The most distinctive residue of the site considered here is a tryptophan, the only aromatic side chain in a surface otherwise made largely of charged, small and aliphatic residues. It belongs to a CYTH domain-containing protein from Actinomycetes, and the sequence used may be a single domain of that protein.

The target sequence was: MASELSSNDQEVEAKYRVGDLDQLIAALGGQGVVLSGPSVQDDQAYAPVGWSYGMSKIGVTFARLRTEQGQHLFTVKKPIDNEMACLEHESVISDRDAMHAALVTMGWAPTVRIRKERRSGSWNGVSVCVDVVDQLGAFVEVERVVRTAQSGERVQAELDGLVRSLGVDVERVSDTYDSLIRNLSAAEV

The binder was a minibinder of 66 residues, and its starting sequence was: MDRPLREYTVDELIDFVDELPPNNRAFFDGYLAEFGLSRDGEDAPDDDELKEKLVDAFEIYIDLFN

The predicted pose of the binder on its target:
């Protein structure tokens, strides 16, 4: 059961490339995880002016505007210990174009646009997301909200143990989707 | 398992893991890998560290898998 985030909580996550999406979904079903139907998320990522890919993300506040099923969400994320353990705050907004303009005016620049189909479920209080990400392929993410004082490394170890217990072909990934997409563009040069 | 986890030796804890179903054993391997450790003993640089992480992993495992 997902809990409401407070201003001091962190979301700690682990992300994996998936070799066989159908096998993963079946394994999750075998553990009693009921996944939602797929929903398209159309995200624009933002970073502060002066930050660029290759620089550290730790301690830097990033923003995201997401459209999903006609609803727009504004999110800020600030990585604390690593890119998969961050402070996160989000709110529904009514006008994505106006919020984009506000972010640019405040000194943020759009970086990468990400489109994906996501299925979501819960595994004994652990959030599970199965994603098919345009340009990148299939992924699974698991995450848990922890109090800021808890070790993110221990929580990530717990999550990694859970995913490996599924017995499916996965590869742990330390990069966010925006970084992975940016790397595809850089490799083309 | 009848005693507090910390009263078992590393070898006893490893034996308990080895008796689990394969997917349950994989939980421990995934947990230990985050710290650069392995339950096969040959890769562990410090038995005290391995024991600490095994105890932690067992506490989590018991809570999650009953």
């Amino acid at each position: 059961m997902a809990s409401e985030l407070s201003s001091n909580d962190q979301e700690v996550e682990a992300k994996y490339r998936v070799g066989d999406l159908d096998q993963l979904i079946a394994a999750l079903g075998g553990q009693g995880v009921v996944l939602s139907g797929p929903s398209v998320q159309d995200d624009q990522a933002y970073a502060p002016v002066g930050w660029s890919y290759g620089m550290s993300k730790i301690g830097v506040t990033f923003a995201r505007l997401r459209t999903e099923q006609g609803q727009h969400l504004f999110t800020v994320k600030k990585p604390i210990d690593n890119e998969m353990a961050c402070l996160e705050h989000e709110s529904v907004i009514s006008d994505r174009d106006a919020m984009h303009a506000a972010l640019v005016t405040m000194g943020w620049a759009p970086t990468v646009r990400i489109r994906k189909e996501r299925r979501s479920g819960s595994w004994n209080g652990v959030s599970v997301c199965v994603d098919v990400v345009d340009q990148l392929g299939a992924f699974v993410e698991v995450e848990r909200v922890v109090r800021t004082a808890q070790s993110g490394e221990r929580v990530q170890a717990e999550l990694d143990g859970l995913v490996r217990s599924l017995g499916v072909d996965v590869e742990r990934v330390s990069d966010t989707y925006d970084s992975l997409i940016r790397n595809l563009s850089a490799a083309e040069v | 398992m009848d005693r507090p986890l910390r009263e078992y030796t590393v070898d006893e804890l490893i034996d308990f893991v080895d008796e689990l179903p394969p997917n349950n054993r994989a939980f421990f391997d995934g947990y230990l890998a985050e710290f650069g450790l392995s339950r096969d003993g040959e890769d562990a640089p410090d038995d005290d560290e391995l024991k600490e992480k095994l105890v932690d992993a067992f506490e989590i495992y018991i809570d999650l898998f009953n």

The tryptophan, Trp123, lies on a strand of the target beside Asn124 and Val126. Next to it runs a helical stretch carrying acidic residues (Glu153, Glu158, Asp160), basic ones (Arg154, Arg164) and small or greasy ones (Ala157, Gly161, Leu162). The starting binder met this surface with its second and third helices. Phe27, Tyr31, Glu34 and Phe35 came from the second, and Asp56, Glu59, Ile60, Leu64 and Phe65 from the third. Every complex described here was a computed model, and every judgement of binding came from scoring such models, not from an experiment.

The first candidate carried four changes: valine in place of Glu34, tyrosine in place of Phe35, phenylalanine in place of Leu64 and alanine in place of Asn66. Glu34 had touched the target's Gln156 and Ala157 and paired with Arg172, but it also sat near the like-charged Asp160. Phe35 had rested against Glu153 and Ala157, and Leu64 against Glu158 and Leu162, while Asn66 had made no lasting contact. Predicted affinity was much higher, and all four changes were carried forward. Phe64 now reached Trp123, Asn124, Val126 and Leu162, and the side chain of Tyr35 formed a hydrogen bond to the backbone of Arg154. Added aromatic contact probably helped, though the four changes were not separated.

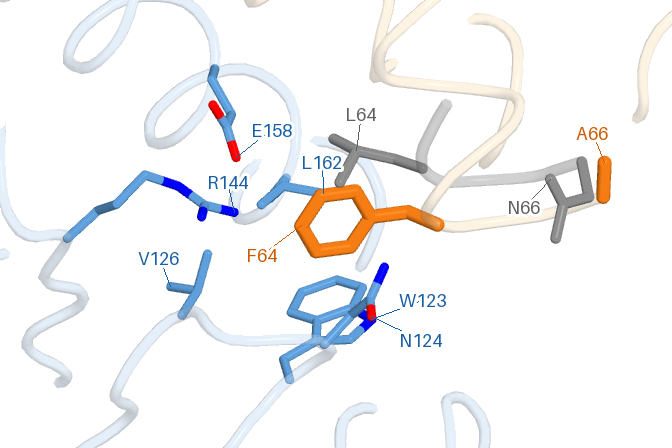
Phenylalanine in place of Leu64 and alanine in place of Asn66, with the old side chains in gray, the new ones in orange and the target's Trp123, Asn124, Val126, Arg144, Glu158 and Leu162 in blue. Throughout, dashed lines are the polar contacts of just the one model drawn; the description keeps to bonds found in a majority of the models.

The next candidate combined serine in place of Glu42, isoleucine in place of Val55 and valine in place of Ile60. Of the three original residues, only Ile60 had touched the target, at Glu158. The candidate came out ahead in the prediction, and its changes joined the running best. Val60 kept the contact with Glu158, and the unchanged Val34 now also met Gln156. These small shifts hardly account for the gain, which may owe something to the binder's own folding.

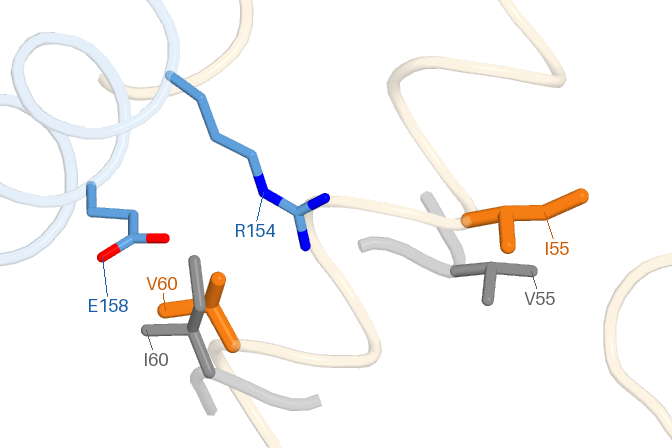
Valine in place of Ile60 and isoleucine in place of Val55, shown with the target's Arg154 and Glu158.

Three changes followed together: aspartate in place of Ala26, asparagine in place of Tyr35 and tryptophan in place of Phe64. In the running best, Ala26 lay against the target's Arg164, Tyr35 against Glu153 and Ala157, and Phe64 against Trp123, Asn124, Val126 and Leu162. Predicted binding was greatly reduced. The model gave no trustworthy placement for this candidate, so its contacts cannot be read. Loss of the aromatic ring at position 35 may have contributed, but the three effects could not be told apart.

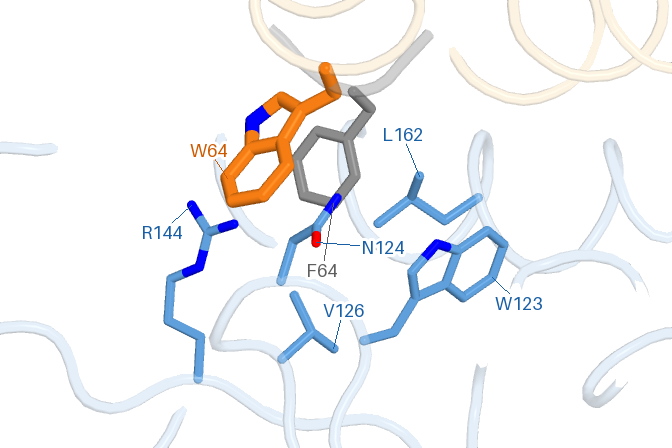
Tryptophan in place of Phe64, laid onto the earlier design's pose, near the target's Trp123, Asn124, Val126, Arg144 and Leu162.

A single change put leucine in place of Phe65, a third-helix residue that had touched the target's Leu162 and Ser165. This candidate was predicted to bind more weakly. Leu65 held on to Leu162 but lost Ser165, and Val34 no longer met Gln156. The smaller side chain, lacking a ring, probably covered less of the target.

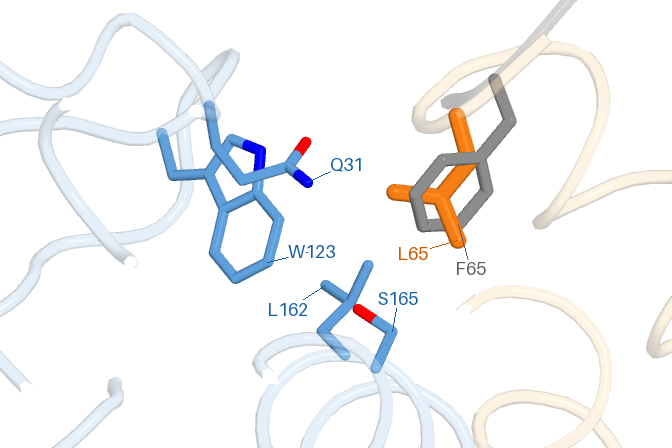
Leucine in place of Phe65, with the target's Gln31, Trp123, Leu162 and Ser165.

Another candidate had aspartate in place of Pro4, arginine in place of Tyr31 and arginine in place of Ala33. Tyr31 had rested on the target's Ala157 and Glu158, whereas Pro4 and Ala33 had made no lasting contact. By the model, it was far less likely to bind. No dependable interface emerged from which to read new contacts. Arginine might have been expected to suit Glu158, but the site also holds target arginines, and the exchange gave up an aromatic ring; which change did the harm is unknown.

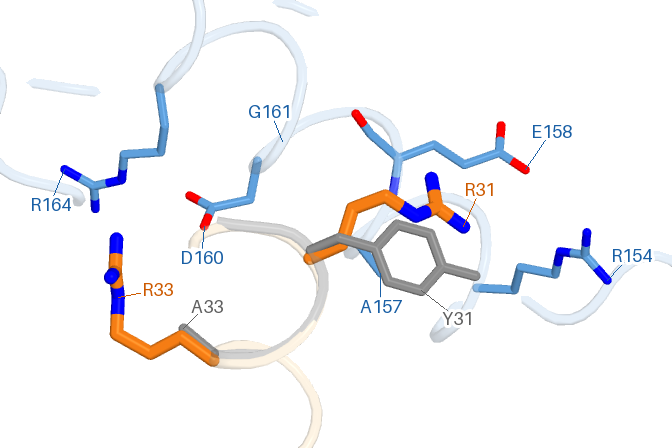
Arginine in place of Tyr31 and arginine in place of Ala33, laid onto the earlier design's pose, near the target's Arg154, Ala157, Glu158, Asp160, Gly161 and Arg164.

Lysine in place of Val34 was then tried alone. The valine had sat against the target's Gln156, Ala157 and Asp160. Predicted affinity was much lower, and the binder could not be placed with confidence. Since this was the only change, the loss belongs to it. The nearby acid of Asp160 evidently did not make up for the exchange, perhaps because a long, charged side chain fits poorly where a compact, greasy one had lain.

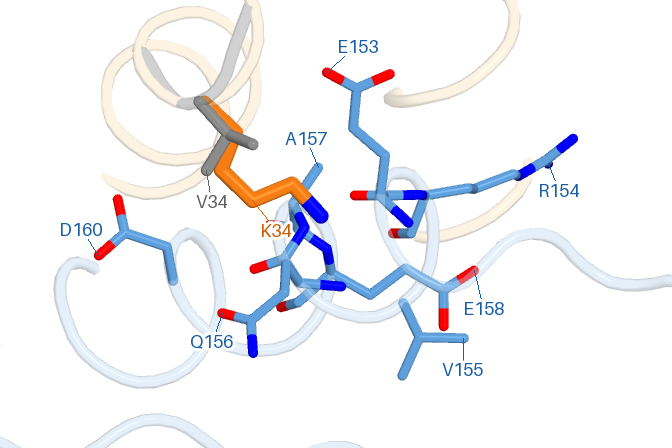
Lysine in place of Val34, laid onto the earlier design's pose, with the target's Glu153, Arg154, Val155, Gln156, Ala157, Glu158 and Asp160.

The following candidate had tyrosine in place of Gly30. This glycine, on the second helix, had come only lightly into contact with the target's Ala157, Asp160, Gly161 and Arg164. The candidate fell far behind in the prediction, and no reliable arrangement of the complex was found. Size is the likeliest reason: glycine has no side chain, and a bulky ring may not have fitted so close to the target.

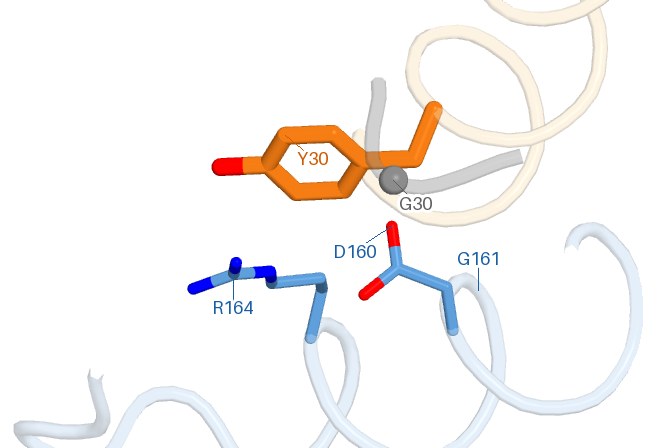
Tyrosine in place of Gly30, with the target's Asp160, Gly161 and Arg164.

Tyrosine in place of Gly30 also appeared with proline in place of Ala26 and asparagine in place of Val34. The three original residues had touched, between them, Arg164, Gly161, Asp160, Ala157 and Gln156 of the target. This candidate was predicted to bind much more weakly. The binder shifted on the target: Pro26 made no lasting contact, Tyr30 lay against Arg164, and Asn34 formed a hydrogen bond to Asp160 while Tyr35 lost Glu153. The bulk of Tyr30 may have forced the shift, and the new hydrogen bond did not offset the loss.

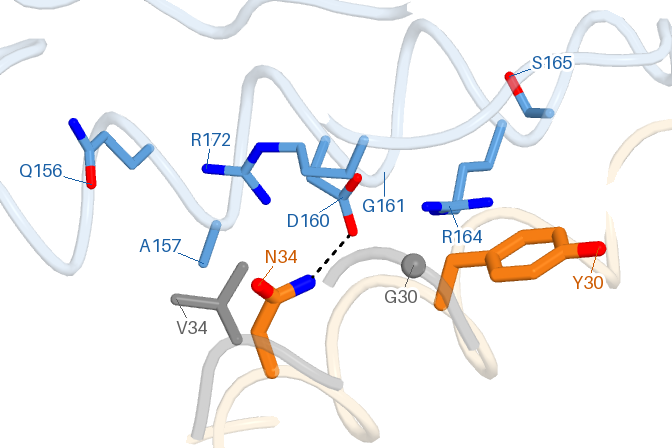
Asparagine in place of Val34 and tyrosine in place of Gly30, with the target's Gln156, Ala157, Asp160, Gly161, Arg164, Ser165 and Arg172.

One candidate placed tyrosine at three positions, in place of Phe27, Val60 and Phe64. Phe27 had met the target's Gly161 and Leu162, Val60 had met Glu158, and Phe64 had covered Trp123 and its neighbors. Predicted binding was sharply reduced, with no clear pose to examine. Additional hydroxyl groups among largely greasy contacts are a possible cause, but the changes were not tested singly.

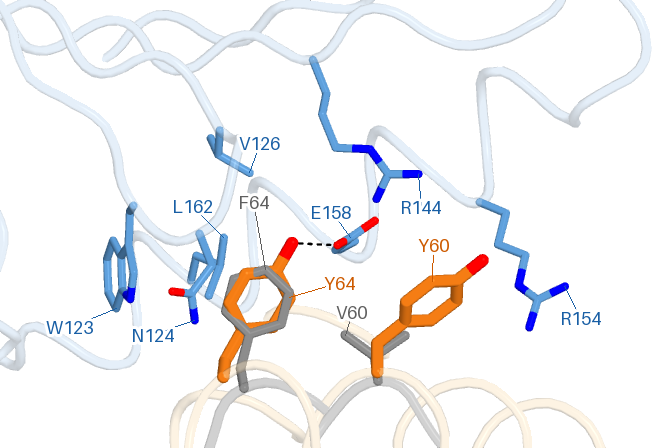
Tyrosine in place of Phe64 and of Val60, with the target's Trp123, Asn124, Val126, Arg144, Arg154, Glu158 and Leu162.

Threonine in place of Tyr35 was a change made alone, at a residue that had touched the target's Glu153 and Ala157. The model rated this candidate much less likely to bind. Thr35 still reached Glu153 but no longer Ala157. A small side chain without a ring presumably left part of this surface uncovered.

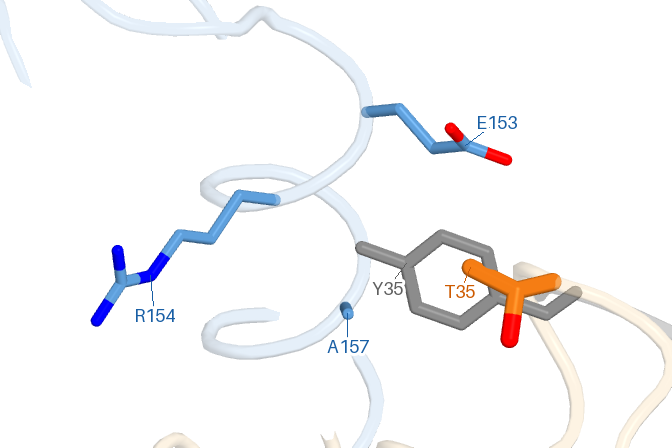
Threonine in place of Tyr35, with the target's Glu153, Arg154 and Ala157.

Four changes came next: leucine in place of Ala26, tyrosine in place of Phe27, asparagine in place of Phe64 and histidine in place of Phe65. The originals had contacted Arg164, Gly161 and Leu162, the Trp123 region, and Leu162 with Ser165, respectively. Predicted affinity dropped steeply, and the modelled complex was too uncertain to interpret. Polar groups replacing greasy rings on the third helix may have been costly, although no single change can be blamed.

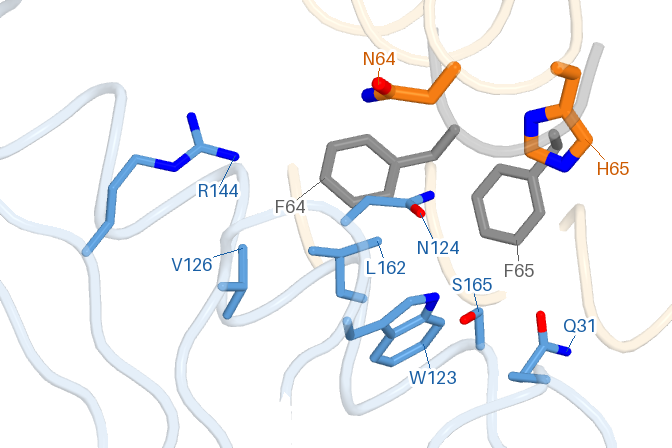
Asparagine in place of Phe64 and histidine in place of Phe65, laid onto the earlier design's pose, near the target's Gln31, Trp123, Asn124, Val126, Arg144, Leu162 and Ser165.

On the second helix, a candidate combined serine in place of Ala26, alanine in place of Gly30, aspartate in place of Val34 and phenylalanine in place of Tyr35. These positions had covered the target from Glu153 and Gln156 to Arg164. The candidate came out far behind in the prediction, without a dependable pose. Aspartate near the target's Asp160 would bring like charges together, a plausible but unisolated cause.

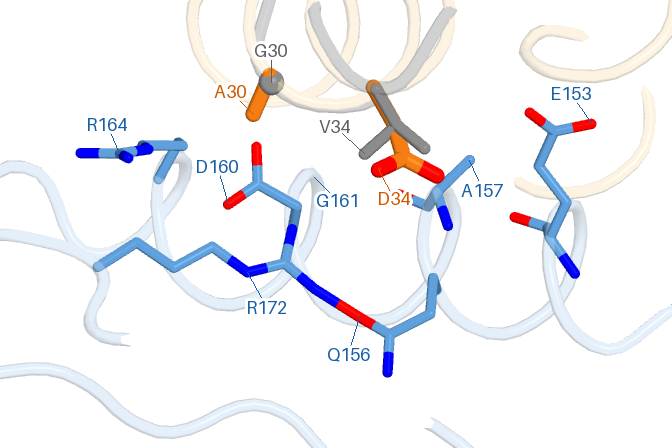
Aspartate in place of Val34 and alanine in place of Gly30, laid onto the earlier design's pose, near the target's Glu153, Gln156, Ala157, Asp160, Gly161, Arg164 and Arg172.

Arginine in place of Asn23 was a single change near the start of the second helix, where the asparagine had lightly touched the target's Ser165, Leu166 and Gly167. It was predicted to bind more weakly than the running best. Arg23 made the same light contacts, which therefore do not explain the loss; the longer, charged side chain simply gained no visible partner.

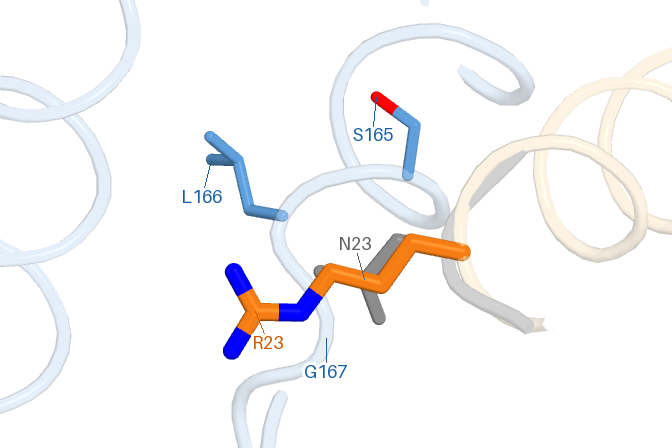
Arginine in place of Asn23, with the target's Ser165, Leu166 and Gly167.

A further candidate had isoleucine in place of Phe27, glycine in place of Ala33, leucine in place of Val60 and methionine in place of Phe64. Ala33 had made no lasting contact, while the others had met Gly161 and Leu162, Glu158, and the Trp123 region. Predicted binding was much reduced, and the contacts could not be resolved. Two aromatic rings had gone at once, which may have mattered, but their share is unknown.

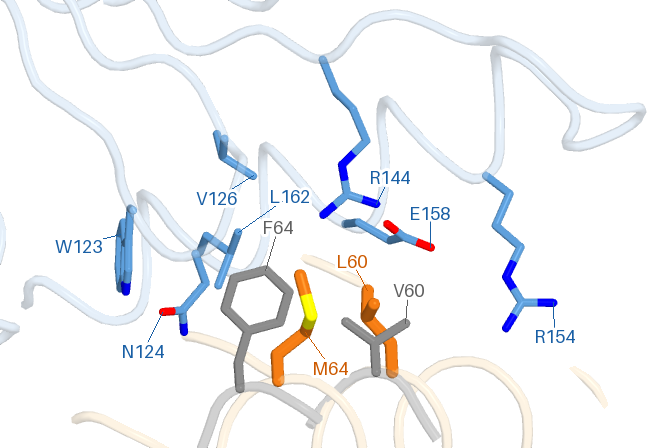
Methionine in place of Phe64 and leucine in place of Val60, laid onto the earlier design's pose, near the target's Trp123, Asn124, Val126, Arg144, Arg154, Glu158 and Leu162.

Tryptophan in place of Tyr35 was also examined alone, the tyrosine having rested on the target's Glu153 and Ala157. The candidate fell behind the running best in the prediction. Trp35 kept both contacts and added Arg154, so wider contact did not bring stronger predicted binding. The larger ring may have fitted less comfortably, though the contacts themselves do not show it.

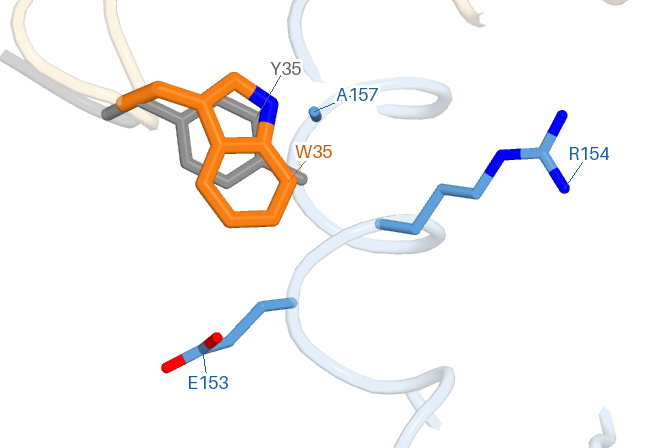
Tryptophan in place of Tyr35, with the target's Glu153, Arg154 and Ala157.

Another set comprised glutamine in place of Asn23, glutamine in place of Ala26, leucine in place of Phe27 and methionine in place of Phe64. Together the originals had touched the target from Trp123 across Gly161 and Leu162 to Gly167. By the model, this candidate was much less likely to bind, and its interface was left undefined. The loss of two aromatic rings is again a reasonable suspicion, not a demonstrated cause.

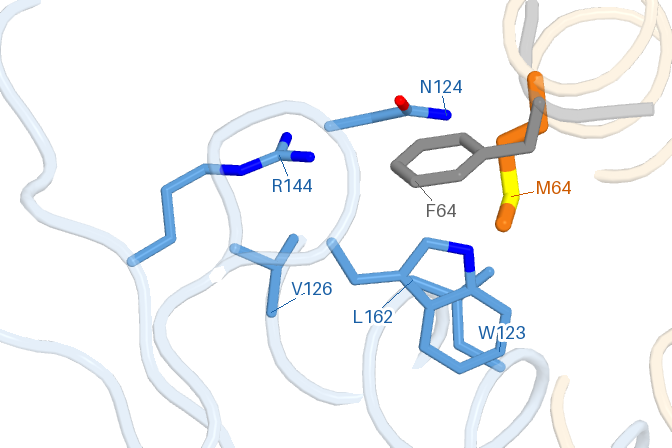
Methionine in place of Phe64, laid onto the earlier design's pose, near the target's Trp123, Asn124, Val126, Arg144 and Leu162.

The next combination was tyrosine in place of Val34, phenylalanine in place of Tyr35, aspartate in place of Glu49 and isoleucine in place of Val60. Glu49 had made no lasting contact; the other three had met Gln156, Ala157 and Asp160, Glu153 and Ala157, and Glu158. Predicted affinity was lower. Tyr34 gained Glu153 but lost Asp160, Phe35 and Ile60 kept their predecessors' contacts, and Ala26 came away from Arg164. The bulkier residue at position 34 may have disturbed the fit, but the changes were not separated.

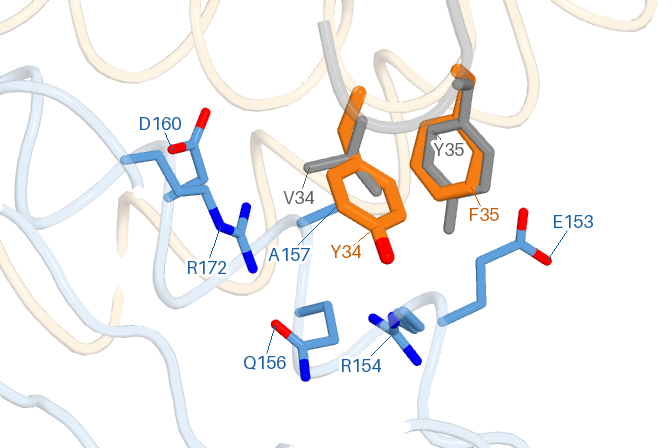
Tyrosine in place of Val34 and phenylalanine in place of Tyr35, with the target's Glu153, Arg154, Gln156, Ala157, Asp160 and Arg172.

Tryptophan in place of Phe64 was then tested by itself. The phenylalanine had lain against the target's Trp123, Asn124, Val126 and Leu162. This candidate was predicted to bind more tightly, and the change was carried forward. Trp64 touched the same four residues, so the gain probably reflects its larger aromatic surface. It also suggests that the earlier failure of the set containing this change lay with aspartate at position 26, asparagine at position 35, or both.

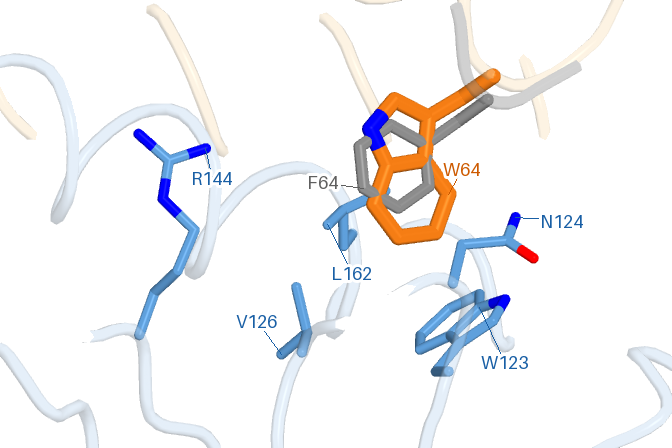
Tryptophan in place of Phe64, with the target's Trp123, Asn124, Val126, Arg144 and Leu162.

This last candidate was the best of the series, with predicted affinity far above that of the starting design and a confidently modelled interface. It carried Val34, Tyr35, Ser42, Ile55, Val60, Trp64 and Ala66.

The final sequence was: MDRPLREYTVDELIDFVDELPPNNRAFFDGYLAVYGLSRDGSDAPDDDELKEKLIDAFEVYIDWFA

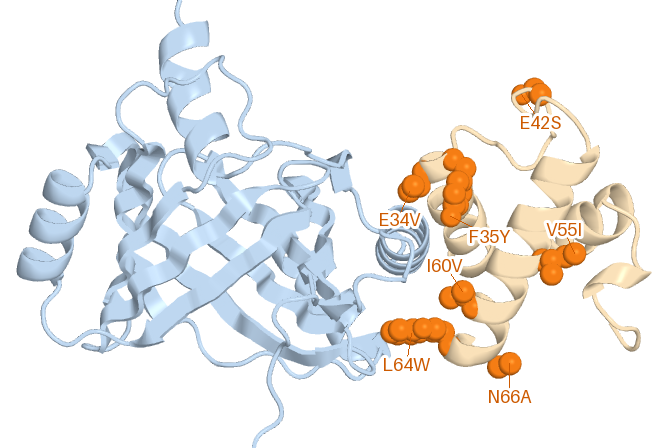
The whole final complex, with the target in pale blue, the binder in pale orange and the side chains that differ from the start as orange spheres.

Taken together, the predictions favored a binder that covers this site with two helices bearing well-fitted aromatic and small greasy side chains. At position 64, facing Trp123, Asn124, Val126 and Leu162, they favored a large, greasy ring, with tryptophan ahead of phenylalanine. Tyrosine, asparagine and methionine there appeared only in losing combinations. Phenylalanine was favored over leucine at position 65, against Leu162, and Phe27 was best left in place, although its replacements were never tested alone.

Position 35, against Glu153 and Ala157, favored tyrosine: threonine was much worse and tryptophan plainly worse, while asparagine and phenylalanine fell behind only in company. At position 34, beside Ala157 and Asp160, the predictions favored compact, uncharged valine. Lysine alone was strongly disfavored, and aspartate, asparagine and tyrosine belonged to losing sets. Position 30 called for glycine, since tyrosine alone was heavily penalized.

The evidence was thinner elsewhere. Ala26 beside Arg164, Tyr31 on Ala157 and Glu158, and Val60 on Glu158 were best kept, but their replacements after the early gains came only in groups. Asn23 was preferred to arginine without a clear reason in the contacts. Asp56, which formed a salt bridge with Arg154 in the final model, was never varied. For this target, the predictions advised against bulk at position 30, charge at position 34 and the loss of the ring at position 35, and they gave no assurance that more contacts or an added hydrogen bond would improve binding.